# Mutational analysis of a minibinder against PTS cellobiose transporter subunit IIA

The target was PTS cellobiose transporter subunit IIA from Bacillota.

Target sequence: MISDEKREEIVMTMIANAGSARGHAFGAIKAAREGDFAGAEEALRQATESLRKVQEVHRNLLQMYAQGELPGIDLLLCHAQDHFMMASLARDLAAELVHVYRQIREECRRESA

Starting binder sequence: SDEEEEELEMIENDNIDYAEDFQALVDDLQKYEKIYKRKGKGKSKLGKAIRRLLRIAQAALRYLRRKIEEVRAMA

This is the structural model for those sequences.
């Protein structure tokens, strides 16, 4: 059984890195809206990296559960899982939106020509 | 307890931050949905993509607002 302190550290690491991924994903959307597509792609890479960190921590948590090392599930762990899912969605949406904003800008250029 | 109240406050604040981000995205996509409908391009490939992404963002926002309300109801 892992300690309450270790479990909380794991949960807080998931929340922090999911928050980072969210920030980078919406940063990519903002950059693309402003026409900075190079910055948008860099922000998407950073969001993906932050999500990899959450995935690693989440995998370790699943291994602890399978080994009977988790004392239980609590509200913060549920919240951390929600953050992970929402950040994953935000990153995927951001990737699609960067493409959409690029197409909008390209279409506006053709219409003005 | 004080710890439990702090956890609930953190959960609420995190969900509010997410909801603010998705609200801004919804506002922007609604603008482009209206623009593309006025141009007669609502059924174009790009117009459909805008509408699809808008509906996903709206669903995420509704979920987050429901979660915020659930935490507040516990108080």
């Amino acid at each position: 059984m892992i300690s309450d302190e270790k479990r909380e550290e794991i949960v807080m690491t998931m929340i922090a890195n999911a928050g980072s991924a969210r920030g980078h994903a919406f940063g990519a959307i903002k950059a693309a809206r402003e026409g900075d597509f190079a910055g948008a792609e860099e922000a998407l890479r950073q969001a993906t990296e932050s999500l990899r960190k959450v995935q690693e921590v989440h995998r370790n948590l699943l291994q602890m559960y399978a080994q009977g090392e988790l004392p239980g599930i609590d509200l913060l762990l549920c919240h951390a899982q929600d953050h992970f899912m929402m950040a994953s969605l935000a990153r995927d949406l951001a990737a699609e939106l960067v493409h959409v904003y690029r197409q909008i800008r390209e279409e506006c250029r053709r219409e003005s020509a | 307890s004080d710890e439990e109240e702090e956890e609930l406050e953190m959960i609420e604040n995190d969900n509010i931050d997410y909801a603010e981000d998705f609200q801004a995205l919804v506002d922007d996509l609604q603008k482009y949905e209206k623009i593309y409908k006025r141009k007669g391009k609502g059924k174009s490939k790009l117009g459909k993509a805008i509408r699809r992404l808008l509906r996903i963002a709206q669903a995420a926002l509704r979920y987050l607002r429901r979660k915020i309300e659930e935490v507040r109801a516990m108080a």

All structures and outcomes below are model predictions, and none has been checked by experiment.

## Step 1. D14N, L29F, K41R, L46E

In the starting binder, Asp14 hydrogen-bonded to target His79 and His83, and Leu29 touched target Leu97. Loop residue Lys41 paired with target Glu107 and Glu111, while Leu46 covered target Val100, Gln103 and Ile104. Predicted affinity fell sharply. Phe29 added target Leu93, but Asn14 and Arg41 each kept only one polar partner, and Glu46 lost steady contact. Placing a carboxylate at a largely hydrophobic patch may have contributed.

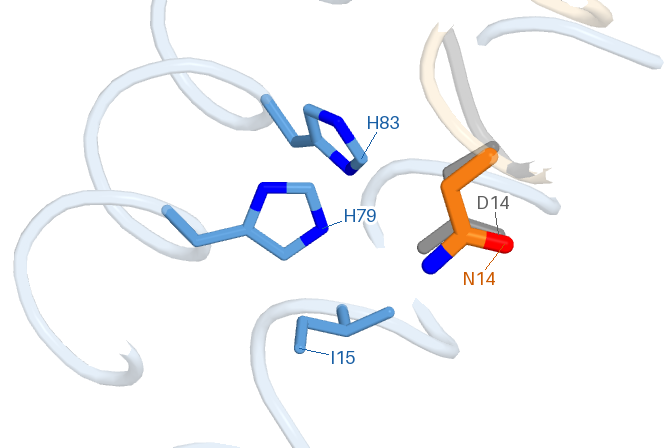
D14N beside target Ile15, His79 and His83, with the old side chain gray, the new one orange and target residues blue. The close-ups each come from a single predicted structure, whose polar contacts are dashed; the discussion ignores those that don't recur across predictions.

## Step 2. L8V, K41V, L64Q, K67N

Besides the Lys41 salt bridges, these mutations involved the packing of Leu64 on target Met86 and glancing contacts from Leu8 and Lys67 to target Leu75 and Asp82. The variant was predicted to bind much more weakly. Only Gln64 still brushed the target. Removing two positive charges near acidic residues was a plausible cause, though not an isolated one.

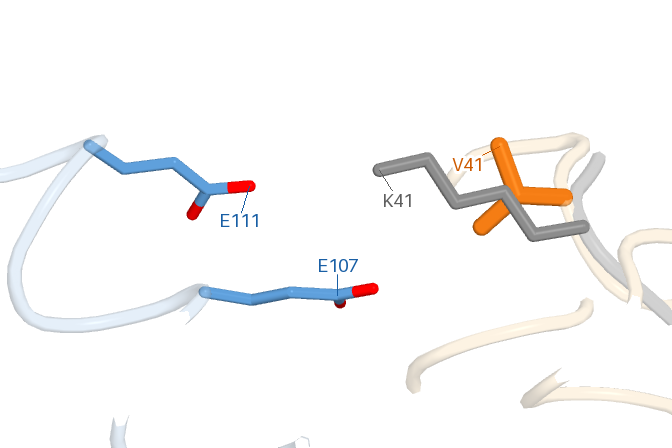
K41V with target Glu107 and Glu111.

## Step 3. I11G, A49D, I50T, Y63V

Ile11 lay against target Leu75 and His79, and Ala49 and Ile50 grazed target Val100. Tyr63 hydrogen-bonded to target Asp82 and touched Met86. This set underperformed badly in silico. Gly11 hardly reached the target and Val63 disengaged. Lost packing, glycine's low helix propensity and added polarity near target Val100 could all have mattered.

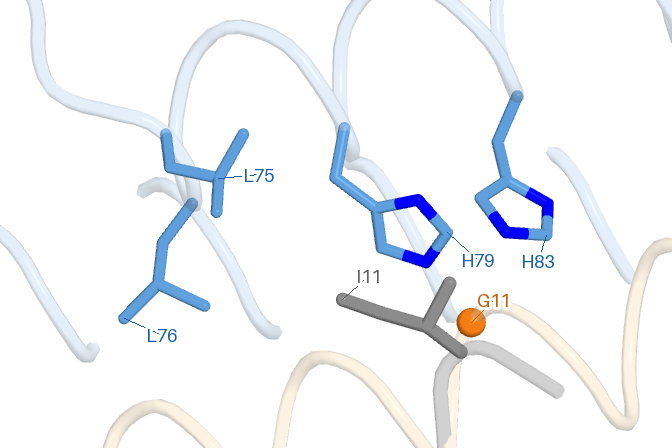
I11G with target Leu75, Leu76, His79 and His83.

## Step 4. I11L, D14Y, D28E, A60Y

Ile11 and Asp14 shared target His79, Asp28 bonded to target Arg33 and Tyr101, and Ala60 skimmed target Met86 and Leu89. The combination came out behind in the prediction. Glu28 kept both bonds and Tyr60 packed more fully, but Leu11 lost target Leu75 and Tyr14 formed neither histidine hydrogen bond. The added bulk apparently did not compensate.

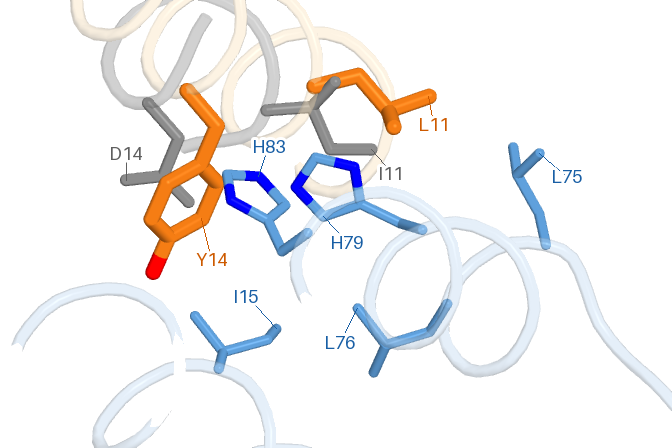
D14Y and I11L with target Ile15, Leu75, Leu76, His79 and His83.

## Step 5. I50R

Ile50, in the binder's second helix, only lightly touched target Val100 and Ile104. Its replacement was expected to reduce affinity greatly. Arg50 found no stable partner, and binder Asp14 and Tyr18, far away, each lost a hydrogen bond to target His83. A charge at this hydrophobic edge may have disturbed how the helices sat.

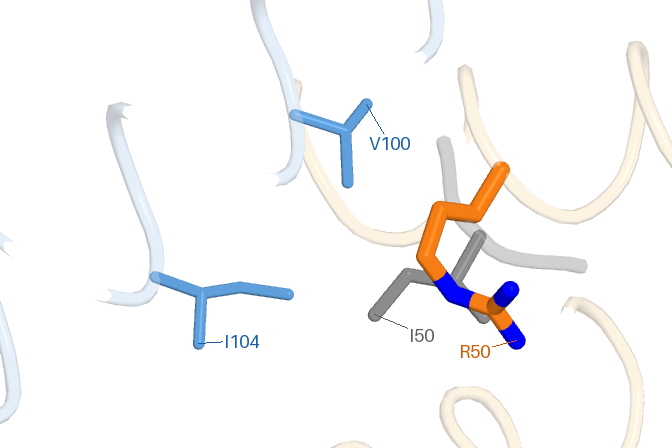
I50R with target Val100 and Ile104.

## Step 6. L29W

Leu29, in the first helix, rested on target Leu97. With tryptophan there, predicted affinity fell. Trp29 additionally reached target Val100 and hydrogen-bonded to Tyr101, but binder Phe22 and Tyr36 lost packing on target Leu93 and Ile104, respectively. The large ring may have wedged its neighbours away.

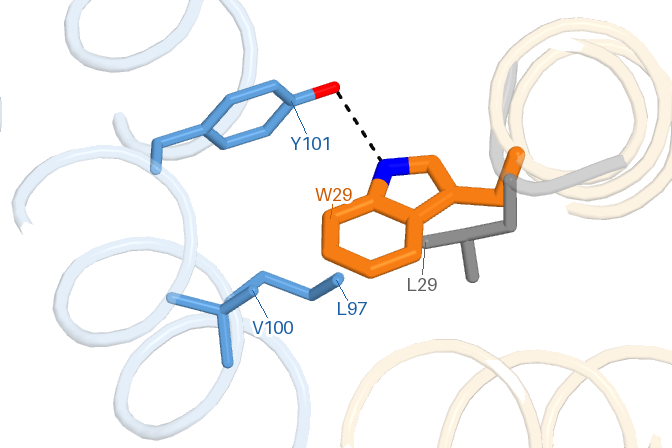
L29W with target Leu97, Val100 and Tyr101.

## Step 7. L8D, L46K, L53F, Y63N

Leu8 was peripheral, whereas Leu46, Leu53 and Tyr63 lined the second helix, facing target Val100, Leu97 and Asp82, respectively. The variant came out far behind in the prediction. The complex could not be modelled reliably, so no new contacts could be assigned. As in step 1, a charge had replaced Leu46, although neither step isolated that mutation.

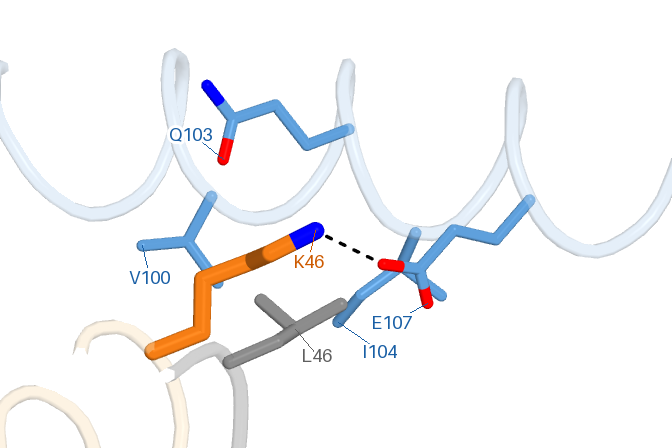
L46K with target Val100, Gln103, Ile104 and Glu107.

## Step 8. I11V, D28P, Y32N, A49R

Ile11 touched target Leu75 and His79, Asp28 bonded to target Arg33 and Tyr101, Tyr32 covered target Tyr101 and Ile104, and Ala49 lay near target Val100. Predicted affinity was essentially unchanged, and the starting design remained the current lead. Val11 preserved its contacts, while Pro28 lost both polar bonds and Asn32 lost target Tyr101. Arg49 packed on target Val100 and hydrogen-bonded to Gln103, perhaps offsetting those losses.

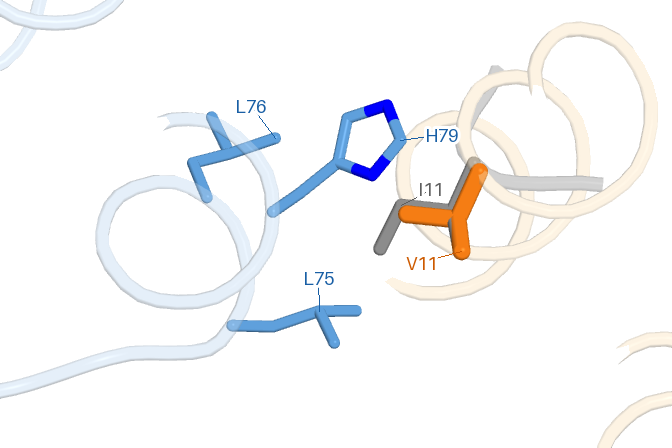
I11V with target Leu75, Leu76 and His79.

## Step 9. Y18E

Tyr18, in the first helix, contacted target Arg22, His83 and Met86 and hydrogen-bonded to the His83 backbone. The mutant outperformed the starting design in silico and became the current lead. Glu18 retained only target Arg22 and Met86, while binder Tyr63 gained packing on target Asp82. An acid near arginine might be electrostatically favorable, but no salt bridge appeared, and the contacts did not explain the gain.

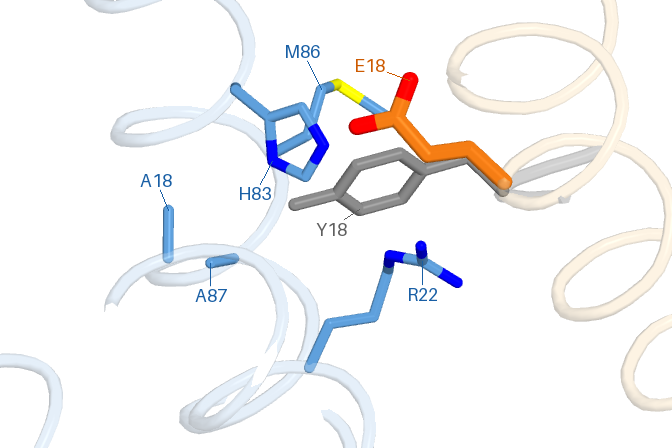
Y18E with target Ala18, Arg22, His83, Met86 and Ala87.

## Step 10. D14M

In the current lead, Asp14 touched target His79 and His83 but hydrogen-bonded only to His79. Methionine left predicted affinity about level and was not retained. It packed on target Ile15 and His83, suggesting that nonpolar contact could stand in for the hydrogen bond.

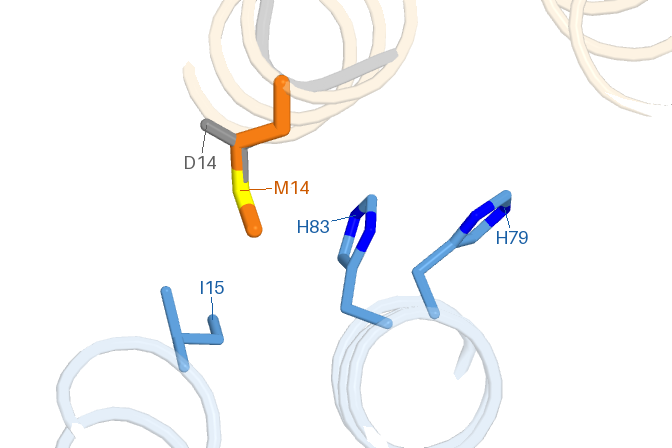
D14M with target Ile15, His79 and His83.

## Step 11. F22Y

Binder Phe22 sat against target Phe26, Met86 and Ala90. The mutant came out even with the current lead in the prediction. Tyr22 kept only target Phe26, and its hydroxyl found no partner on this nonpolar surface.

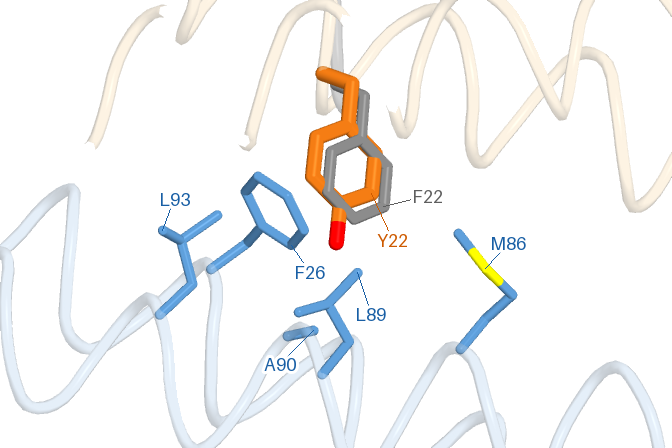
F22Y with target Phe26, Met86, Leu89, Ala90 and Leu93.

## Step 12. E7K

Glu7, near the binder's N terminus, grazed target Leu76. Reversing its charge was expected to make little difference to affinity. Lys7 packed on that leucine and formed a salt bridge with target Glu8, but such peripheral pairs often gain little over hydration.

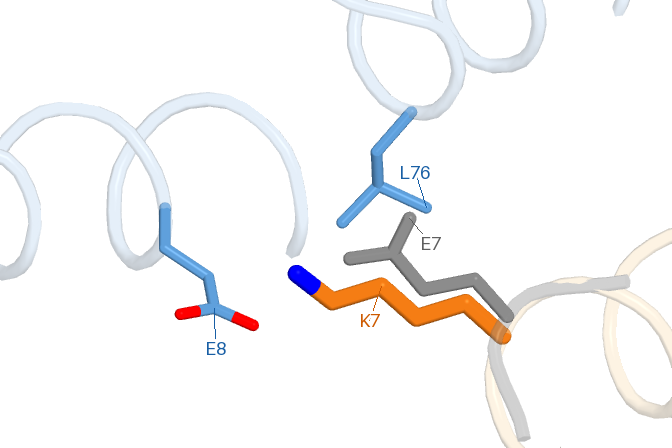
E7K with target Glu8 and Leu76.

## Step 13. Q30E

Gln30, in the first helix, had no persistent target contact. The glutamate variant performed comparably in silico. Glu30 also stayed clear of the target, consistent with a position outside the interface.

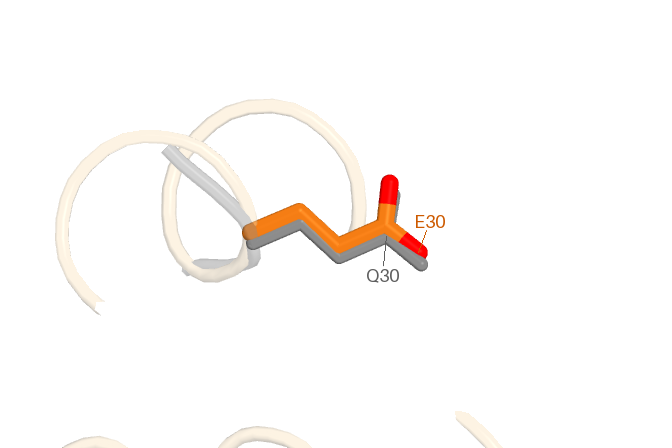
Q30E, with no target residue near enough to be drawn.

## Step 14. I11V

This mutation from step 8 was now made alone, shortening the side chain against target Leu75 and His79. Predicted affinity held steady. Val11 kept both contacts, so a smaller branched side chain appeared sufficient.

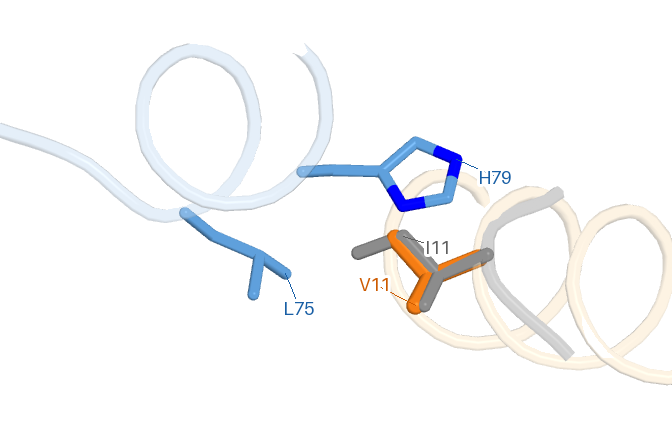
I11V with target Leu75 and His79.

## Step 15. L53Y

Leu53, in the second helix, packed against target Glu96 and Leu97. The mutant was predicted to bind about as tightly as the current lead. Tyr53 added target Leu93 and Val100 and hydrogen-bonded to Glu96, while binder Glu18 lost target Met86. A wider footprint thus brought no evident benefit.

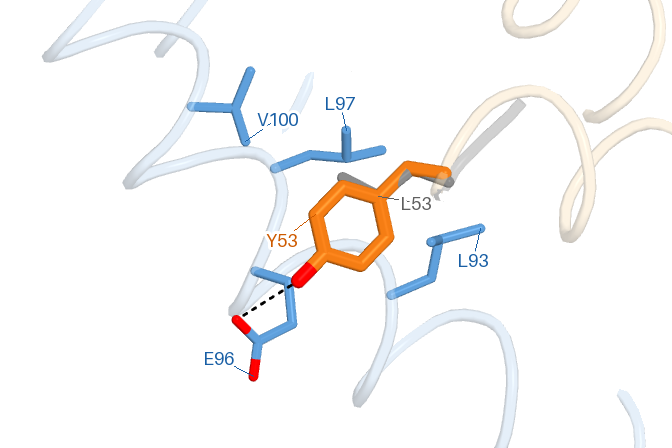
L53Y with target Leu93, Glu96, Leu97 and Val100.

## Step 16. E18W, D21N, L25A, Y32L

Glu18 touched target Arg22 and Met86, and Asp21 formed a salt bridge with that arginine. Leu25 covered target Phe26, Ile29 and Leu97, and Tyr32 lay on target Tyr101 and Ile104. The set came out level in the prediction. Trp18 spread from target Arg22 to Ala90 and hydrogen-bonded to His83, Asn21 hydrogen-bonded to target Arg22, and Leu32 kept both partners. These contacts may have balanced the packing lost with Ala25.

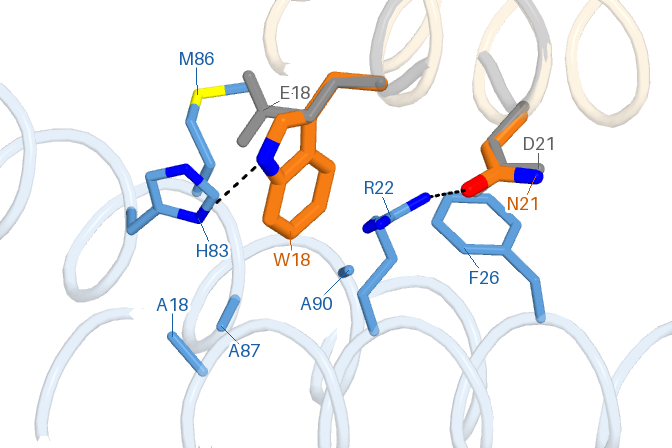
E18W and D21N with target Ala18, Arg22, Phe26, His83, Met86, Ala87 and Ala90.

## Step 17. D17E, D21M, Y36L, I56F

Asp17 brushed target Arg22, with which Asp21 formed a salt bridge. Tyr36 touched target Ile104 and hydrogen-bonded to Glu107, and Ile56 met target Leu93. Predicted affinity dropped steeply. Phe56 kept its contact, but Glu17 and Leu36 made none consistently, and Met21 retained only target Phe26. Because binder Glu18 took over the arginine salt bridge, losing Tyr36 may have been the harder change to absorb.

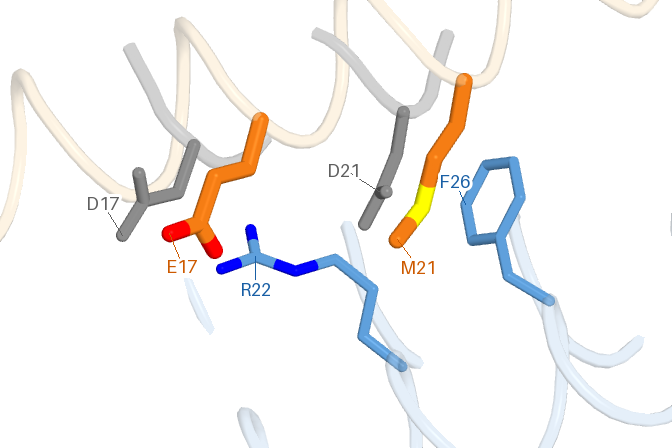
D21M and D17E with target Arg22 and Phe26.

## Step 18. A49V

Ala49, in the second helix, made marginal contact with target Val100. Valine neither raised nor lowered predicted affinity appreciably. Its contact was just as marginal, so the extra methyl groups probably buried little surface.

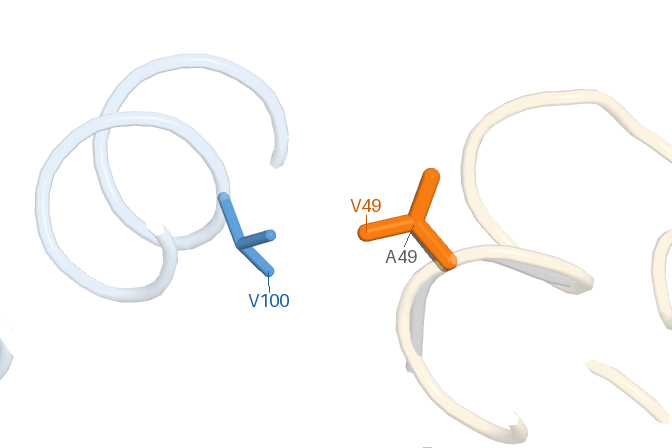
A49V with target Val100.

## Step 19. M10F, N13G, E18Q, Y63H

Met10 loosely touched target Met12, Ile15, Leu76 and His79, while Asn13 had no steady partner. Glu18 contacted target Arg22 and Met86, and Tyr63 engaged target Asp82 and Met86. The variant was predicted to bind more tightly and became the current lead. Phe10 packed on target Met12, Ile15 and Leu76, Gln18 touched target Arg22 and His83, and binder Asp14 regained its hydrogen bond to that histidine. His63 preserved the tyrosine's interactions, and Gly13 made no lasting contact. Better filling of the hydrophobic patch by Phe10 was plausible, but no mutation could be credited alone.

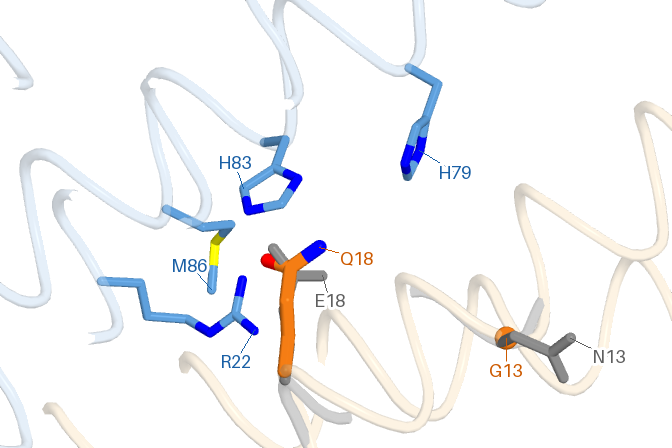
E18Q and N13G with target Arg22, His79, His83 and Met86.

## Final design and target preferences

The step 19 variant was the best overall and far outperformed the starting design in silico, with a confidently modelled interface. Its net mutations were M10F, N13G, Y18Q and Y63H.

Final binder sequence: SDEEEEELEFIEGDNIDQAEDFQALVDDLQKYEKIYKRKGKGKSKLGKAIRRLLRIAQAALRHLRRKIEEVRAMA

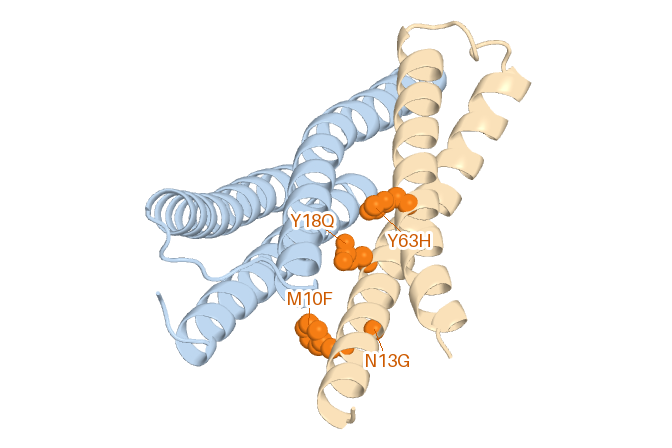
The final complex, with the target pale blue, the binder pale orange and side chains differing from the start as orange spheres.

The predictions favored hydrophobic side chains along both binder helices. Phe10 and Ile11 (or valine) covered target Met12, Ile15, Leu75 and Leu76. Binder Phe22, Leu25, Leu29, Leu46, Leu53 and Ile56 covered target Phe26 and the nonpolar stripe from Met86 to Ile104.

Polar partners bordered this surface: binder Asp14 for target His79 and His83, Asp21 for target Arg22, His63 and Lys67 for target Asp82, and Tyr36, Lys39 and Lys41 for the target's Glu107 and Glu111 pair. At binder position 18, glutamate was preferred to tyrosine, and glutamine featured in the best design. Single mutations at positions 7, 14, 22, 30, 49 and 53 were tolerated without predicted gain.

The clearest mutations to avoid were arginine at position 50 and tryptophan at 29. Evidence from combined mutations also argued, less firmly, against charging Leu46, placing glycine at 11, or removing the polar groups at 36, 41 and 63. Additional contacts alone did not reliably raise predicted affinity.